Biochemist: A phenylalanine on one of the target's helices sits amid the nanobody's framework and loops. The target is an HPt domain-containing protein from Eubacteriales.

Target sequence: MITMEALNTFGAKTEEGLARCLGEESFYLTLVDSAITDEQIKVLIGQIKEGNLEAAFETSHALKGIYANLSLTPLYDTVYKLTEHLRAKEQMDYTPLTDTLLSNMQELMKLAGK

Starting nanobody, numbered sequentially: EVQLVESGGGLVQAGGSLRLSCVASGITISNNIMAWYRQPPGNERDWVATIFRGDPHYADSVKGRFTVSRDNAKNTLYLQMNSLEPEDTATYYCWDLDNQIWGQGTLVTVSS

Structure prediction before any mutation:
């Protein structure tokens, strides 16, 4: 189970996320722990590699909503940029952004003992 | 108008069951993080259960006795409460994390 201290070290805005959970730390940590996975990030990367930018937009947009709700700021900042580029269906090298997103998530997974 | 309306509360004897409903209008809840909270008399609201990405999560005090579920066709969140005990007595609230809105609550009273 991820801790509040580890989330703060990661750069999450835990006071904001906790407030969205009405001060219930166990609820907030339960949601964050469930969101600590690279499964959908790997799906996003695959969709981009296939050139399916419409599906990639939908995947990145869903991840953005989750990371915003939980105040997982380093993940949110990266996925926001991805989402805006994908909304425009830009023909570009997405690898710097997807590498950053995956690396940040894998750092968080390590902090959570995953 | 965005609304969450709870129903199904009432008086039940210890060991009994109740099913709470939370009907949403003005929003679609199918992809939202939805939760049940409860407020025991004279106490603060406590988290009870959540549904996130189709996965249910529970507070330790209710695990194995309560089940949260969602019917997307009816835009409704449910809480099935089994093996009720007097300490489950509370006003139960439905909450939408994405929209940050509460229902009005439904009172559950468990008598010994």
């Amino acid at each position: 189970m991820i801790t509040m201290e580890a989330l703060n070290t990661f750069g999450a805005k835990t006071e904001e996320g906790l407030a969205r959970c009405l001060g219930e730390e166990s609820f907030y940590l339960t949601l964050v722990d469930s969101a600590i996975t690279d499964e959908q990030i790997k799906v996003l990367i695959g969709q981009i590699k296939e050139g399916n930018l419409e599906a990639a937009f939908e995947t990145s947009h869903a991840l953005k909503g989750i990371y915003a709700n939980l105040s997982l700021t380093p993940l949110y900042d990266t996925v926001y940029k991805l989402t805006e580029h994908l909304r425009a269906k830009e023909q570009m090298d997405y690898t710097p952004l997807t590498d950053t997103l995956l690396s940040n998530m894998q750092e968080l997974m390590k902090l959570a003992g995953k | 108008e965005v609304q969450l309306v709870e129903s199904g509360g009432g008086l039940v004897q210890a060991g009994g069951s109740l099913r709470l409903s939370c009907v949403a209008s003005g929003i679609t809840i199918s992809n939202n993080i939805m939760a049940w909270y409860r407020q025991p008399p004279g106490n603060e609201r406590d988290w009870v259960a959540t549904i996130f990405r189709g996965d249910p999560h529970y507070a330790d005090s209710v695990k194995g006795r309560f089940t949260v579920s969602r019917d997307n066709a009816k835009n409704t969140l449910y809480l099935q409460m089994n093996s009720l005990e007097p300490e489950d007595t509370a006003t139960y609230y439905c909450w939408d994390l994405d929209n940050q809105i509460w229902g009005q609550g439904t009172l559950v009273t468990v008598s010994s």

What surrounds that ring?

Structural biologist: It is target Phe27, and the binder's Ala35, Tyr37, Trp47, Thr50 and Leu97 pack against it. Nothing here is measured: both structures and outcomes come from prediction.

Biochemist: What does I33L/F52N do?

Structural biologist: This mutant is predicted to bind much more weakly. Binder Ile33, in CDR1, lies against target Leu31, while Phe52, in CDR2, covers Leu31, Ser34, Ala35 and Ile66. The mutant has no reliable pose, perhaps because asparagine suits that largely nonpolar patch poorly.

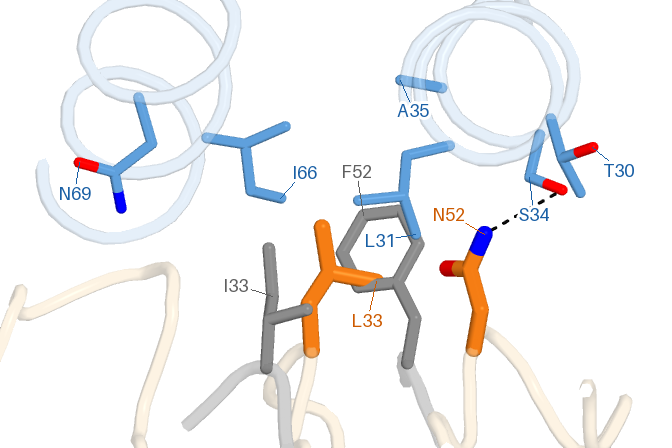
I33L/F52N near target Leu31 and Ile66, with old side chains gray, new ones orange and target residues blue. Each close-up shows one of several predicted models, with close polar atoms joined by dashes; the description keeps to bonds found in a majority of the models.

Biochemist: And F52Y/L97Y?

Structural biologist: Predicted affinity falls sharply. Binder Leu97, in CDR3, normally rests on target Phe27 and Asn69. Both replacements add bulk and a hydroxyl, and either could explain why no convincing complex emerges.

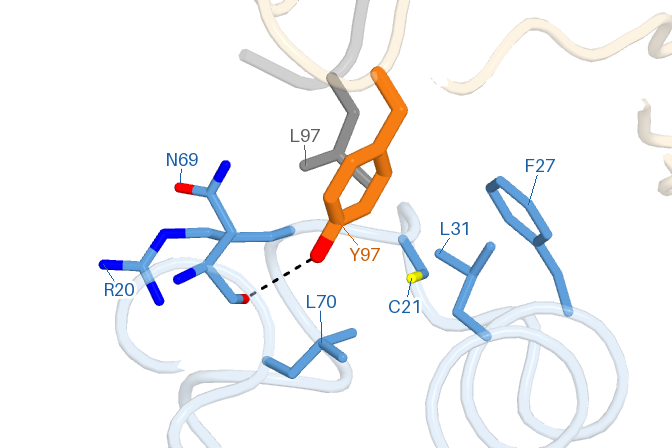
L97Y near target Phe27 and Asn69.

Biochemist: How about I33V/F52I/R53S?

Structural biologist: Predicted binding is reduced. Val33 keeps target Leu31, but Ile52 reaches only that leucine, and Ser53 loses the arginine's faint contacts. The smaller side chains seem to cover too little.

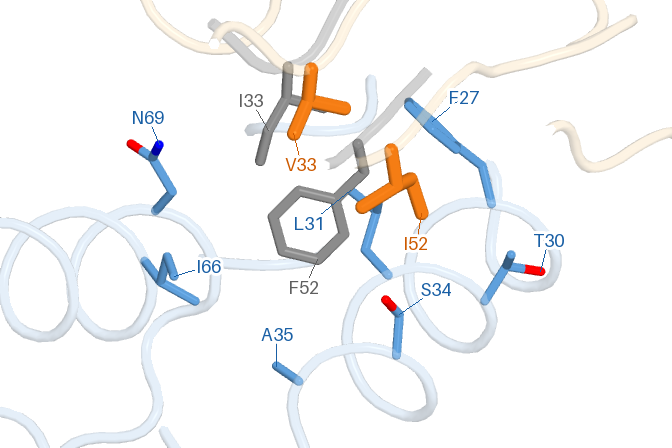
I33V/F52I near target Leu31, Ser34 and Ile66.

Biochemist: What about A35F/H57N?

Structural biologist: It is a far poorer predicted binder, with no dependable pose. Binder Ala35 already touches target Phe27, so a ring may not fit, though replacing His57, which packs on Thr30, could also matter.

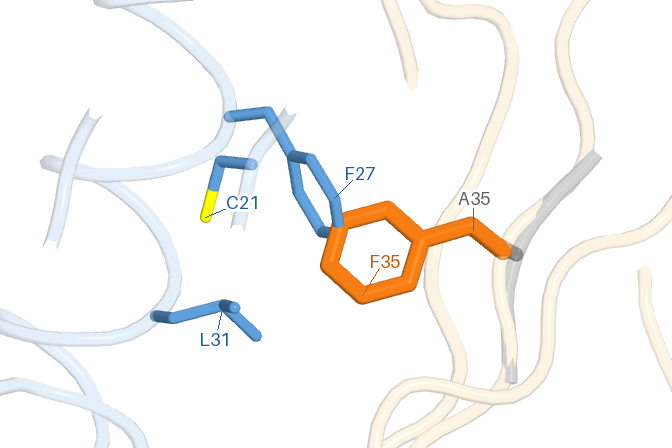
A35F, overlaid on the earlier design's pose, near target Phe27.

Biochemist: And N32H/F52L/D98N?

Structural biologist: Predicted affinity rises, making this the best design so far. Leu52 covers the same patch as the phenylalanine, and His32 makes no steady contact. Position 98 trades a hydrogen bond to target Asn69 for a backbone-mediated one to Arg20. The binder also gains target Ala62, Leu70 and Gln40, while its Ala35 and Tyr37 lose contacts. No single replacement can take the credit.

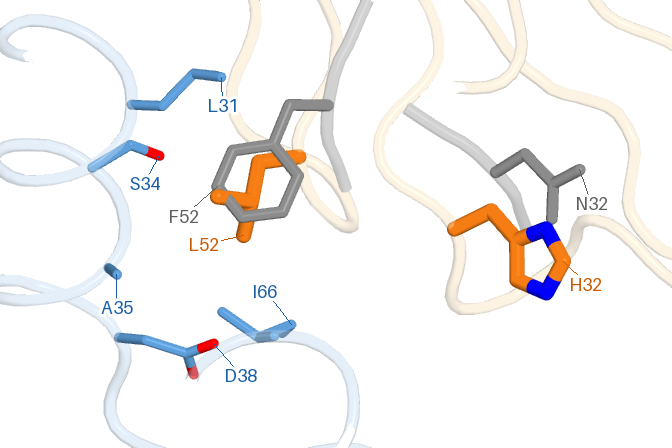
N32H/F52L near target Leu31, Ala35 and Ile66.

Biochemist: From there, L97D/N98Y?

Structural biologist: Predicted binding is greatly reduced, and the pose becomes uncertain. Both original residues hydrogen-bond to target Arg20, and Leu97 also packs on Phe27 and Asn69. Burying a carboxylate beside that ring is probably costly.

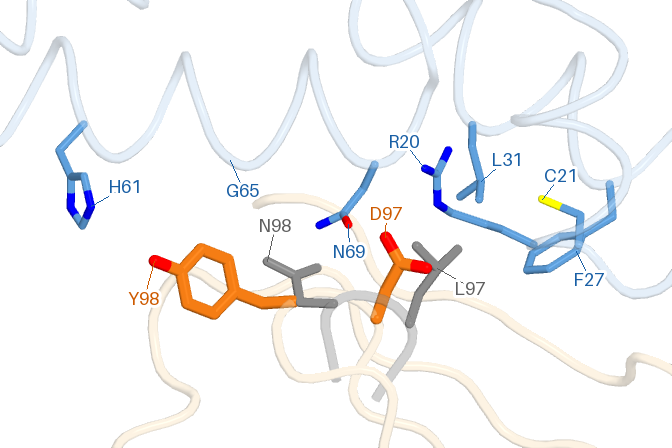
L97D/N98Y near target Arg20, Phe27 and Asn69.

Biochemist: What happens with I33F/D55Y/L97Q?

Structural biologist: This mutant is predicted to bind far more weakly. Phe33 retains target Leu31 and Leu70, and Gln97 even adds a hydrogen bond to Asn69. However, Tyr55 loses the aspartate's bond to Ser34, and glutamine brings polarity against Phe27 and Leu31. Either might outweigh the gains.

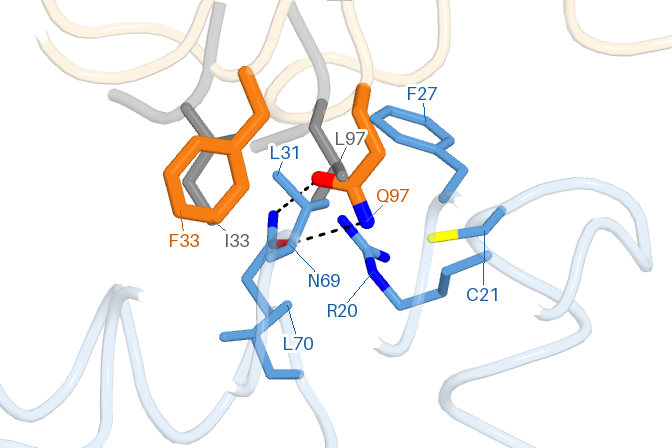
I33F/L97Q near target Phe27, Leu31 and Asn69.

Biochemist: And H57Q/L97D?

Structural biologist: Predicted affinity drops steeply, with no trustworthy pose. Binder His57 packs on target Thr30 and hydrogen-bonds to Ser34, so its loss may count, but Asp97 recurring in a poor mutant makes it the likelier suspect.

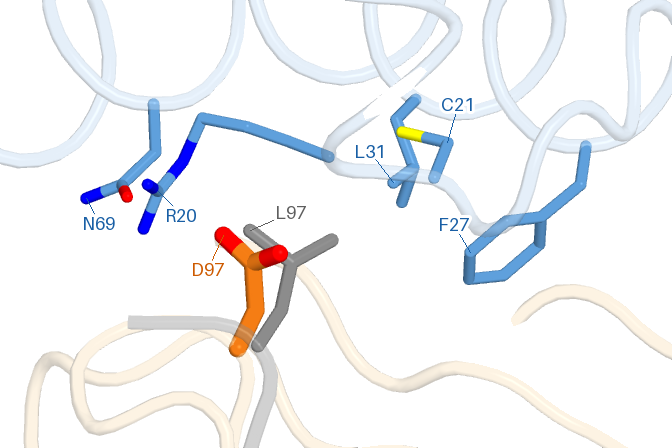
L97D, overlaid on the earlier design's pose, near target Arg20 and Phe27.

Biochemist: How does G54N/H57L fare?

Structural biologist: It is predicted to bind more tightly and becomes the best design so far. Position 54 has no steady contact before or after. Leu57 packs on target Leu31 and Ser34, while the hydrogen bonds from binder positions 55 and 57 to Ser34 disappear. Leucine meeting leucine may compensate, though Asn54 could also reshape CDR2.

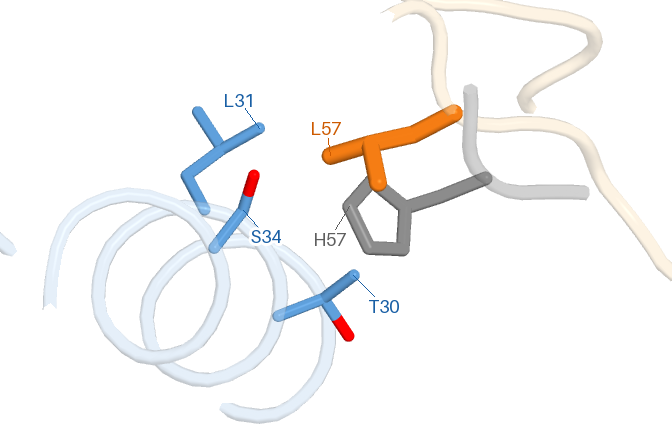
H57L near target Thr30, Leu31 and Ser34.

Biochemist: What about N31S/L52M/L57F?

Structural biologist: Predicted binding is much reduced. Met52 and Phe57 actually touch more of the target than the leucines do in the best design so far. But binder Ser31 loses target Ala62, and Arg53 loses both Ala62 and its hydrogen bond to Gln40, so CDR2 may sit less well.

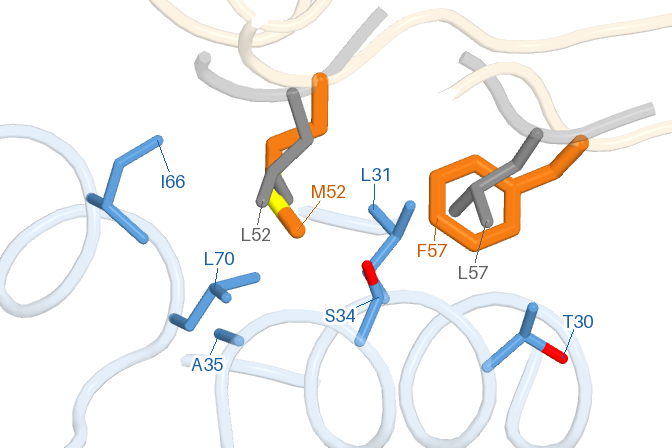
L52M/L57F near target Thr30, Leu31 and Ile66.

Biochemist: And T50V/R53I/L97R?

Structural biologist: This is a much poorer predicted binder, lacking a credible pose. The replacements alter Thr50's contact with target Leu31, remove the side chain that bonds to Gln40, and put a positive charge near Arg20. Repulsion there is one plausible cause.

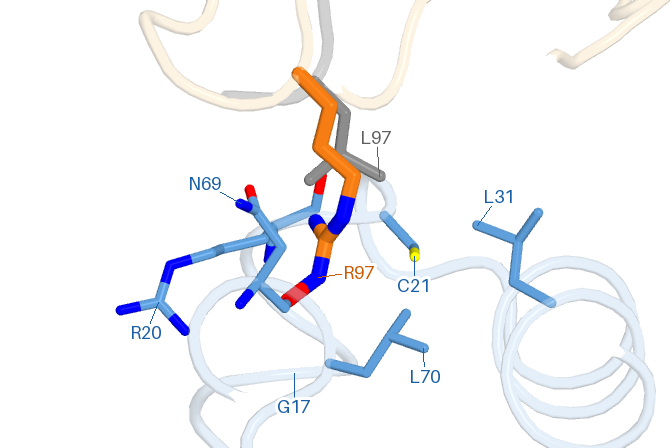
L97R near target Arg20 and Asn69.

Biochemist: What does N31D/L57Y give?

Structural biologist: Predicted affinity falls a long way. Asp31 only grazes target His61 and Ala62. Tyr57 gains Thr30 and a hydrogen bond to Ser34 but leaves Leu31, and binder Arg53 again loses Gln40 and Ala62.

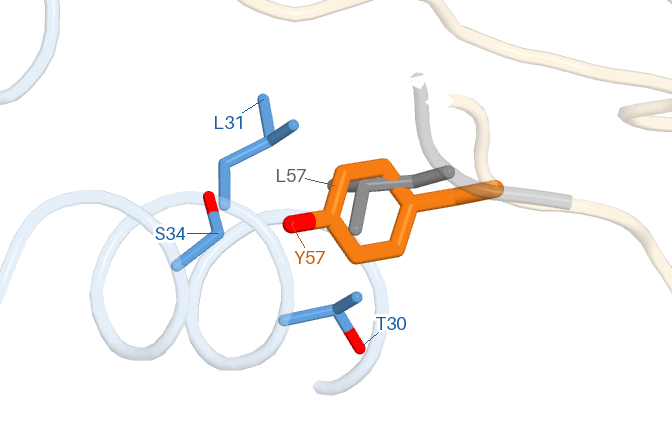
L57Y near target Thr30, Leu31 and Ser34.

Biochemist: And N31D/M34I?

Structural biologist: Predicted binding is improved, so this is now the best design so far. Neither new residue steadily touches the target, which suggests an indirect effect through CDR1. Binder Ile33 regains target Leu31, Ala35 regains Phe27, and Tyr37 bonds to the Cys21 backbone again, although contacts with Ala62 and Leu70 go. With Asp31 tolerated here, Tyr57 looks the likelier problem in the previous mutant.

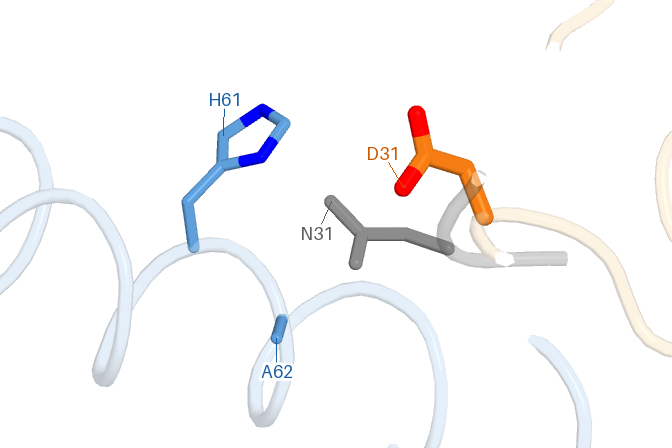
N31D near target His61 and Ala62.

Biochemist: How about D55K/N98M?

Structural biologist: The mutant is predicted to bind more weakly. Asp55's hydrogen bond to target Ser34 gives way to a glancing lysine contact. Met98 packs on Ala68 and Asn69, keeping a bond to the latter through the backbone. Short polar side chains may suit these spots better.

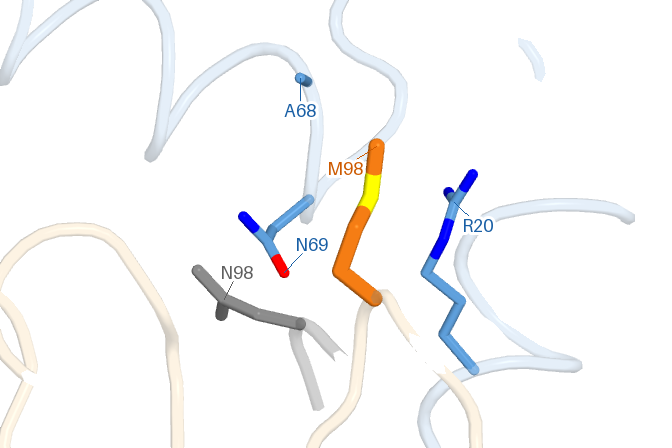
N98M near target Ala68 and Asn69.

Biochemist: And L57Y/Q100E?

Structural biologist: Predicted affinity falls substantially. Position 100 merely brushes target Arg20 either way. Tyr57 again gives up Leu31, and binder Leu52 loses Ala35 and Ile66, suggesting that the ring disturbs CDR2's fit.

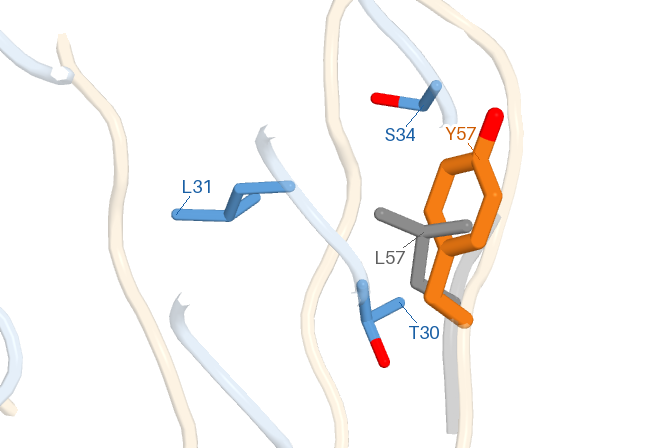
L57Y beside target Thr30, Leu31 and Ser34.

Biochemist: What about L52F/N98D?

Structural biologist: Restoring these starting residues gives a poorer predicted binder. Their own contacts stay the same, so those do not explain it. Elsewhere, hydrogen bonds from binder Trp47, Asp55 and Trp95 vanish, while Gln100 gains one. The predictions prefer Leu52 and Asn98 as a pair.

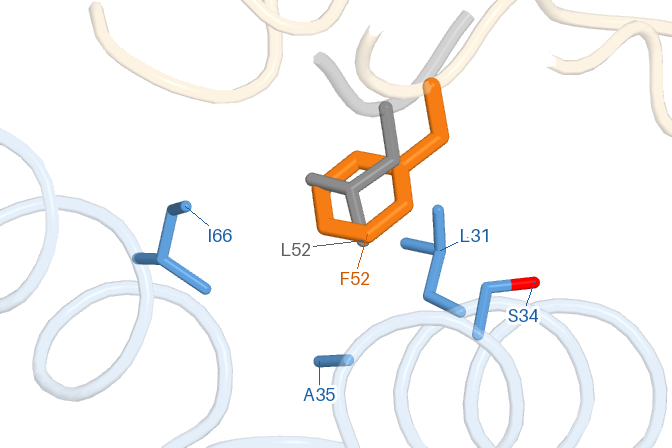
L52F near target Leu31, Ser34, Ala35 and Ile66.

Biochemist: Which design comes out best overall?

Structural biologist: The one carrying N31D/N32H/M34I/F52L/G54N/H57L/D98N. It is predicted to bind far more tightly than the start, with a confidently modelled interface.

Final sequence: EVQLVESGGGLVQAGGSLRLSCVASGITISDHIIAWYRQPPGNERDWVATILRNDPLYADSVKGRFTVSRDNAKNTLYLQMNSLEPEDTATYYCWDLNNQIWGQGTLVTVSS

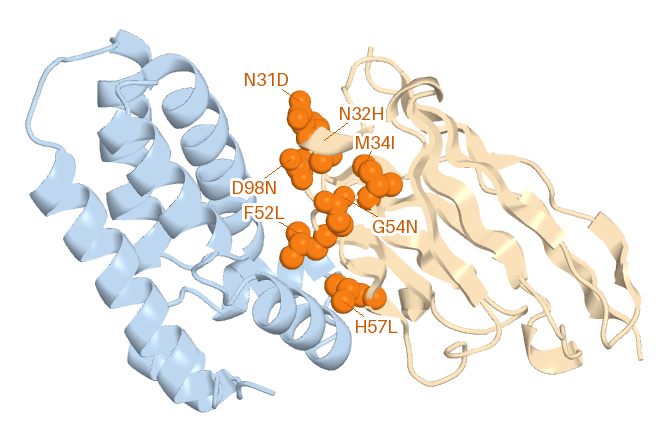
The final complex, with the target pale blue, the binder pale orange and side chains that differ from the start as orange spheres.

Biochemist: So what does this target want?

Structural biologist: The predictions favor a snug, mostly nonpolar surface. Binder Ala35, Tyr37, Trp47, Thr50 and Leu97 enclose target Phe27, while Tyr37, Trp95 and Trp102 cover Leu22. Aliphatic Ile33, Leu52 and Leu57 gather on target Leu31, with Leu52 extending to Ile66. Polar residues finish the interface: binder Arg53 and Asp55 hydrogen-bond to target Ser34, and Asn98 to Asn69.

They disfavor polar or charged side chains at binder position 97, phenylalanine or tyrosine at 57, asparagine or tyrosine at 52, and possibly bulk at 35. Every mutant combines replacements, so these preferences are inferences, and extra contacts alone do not guarantee a better predicted binder.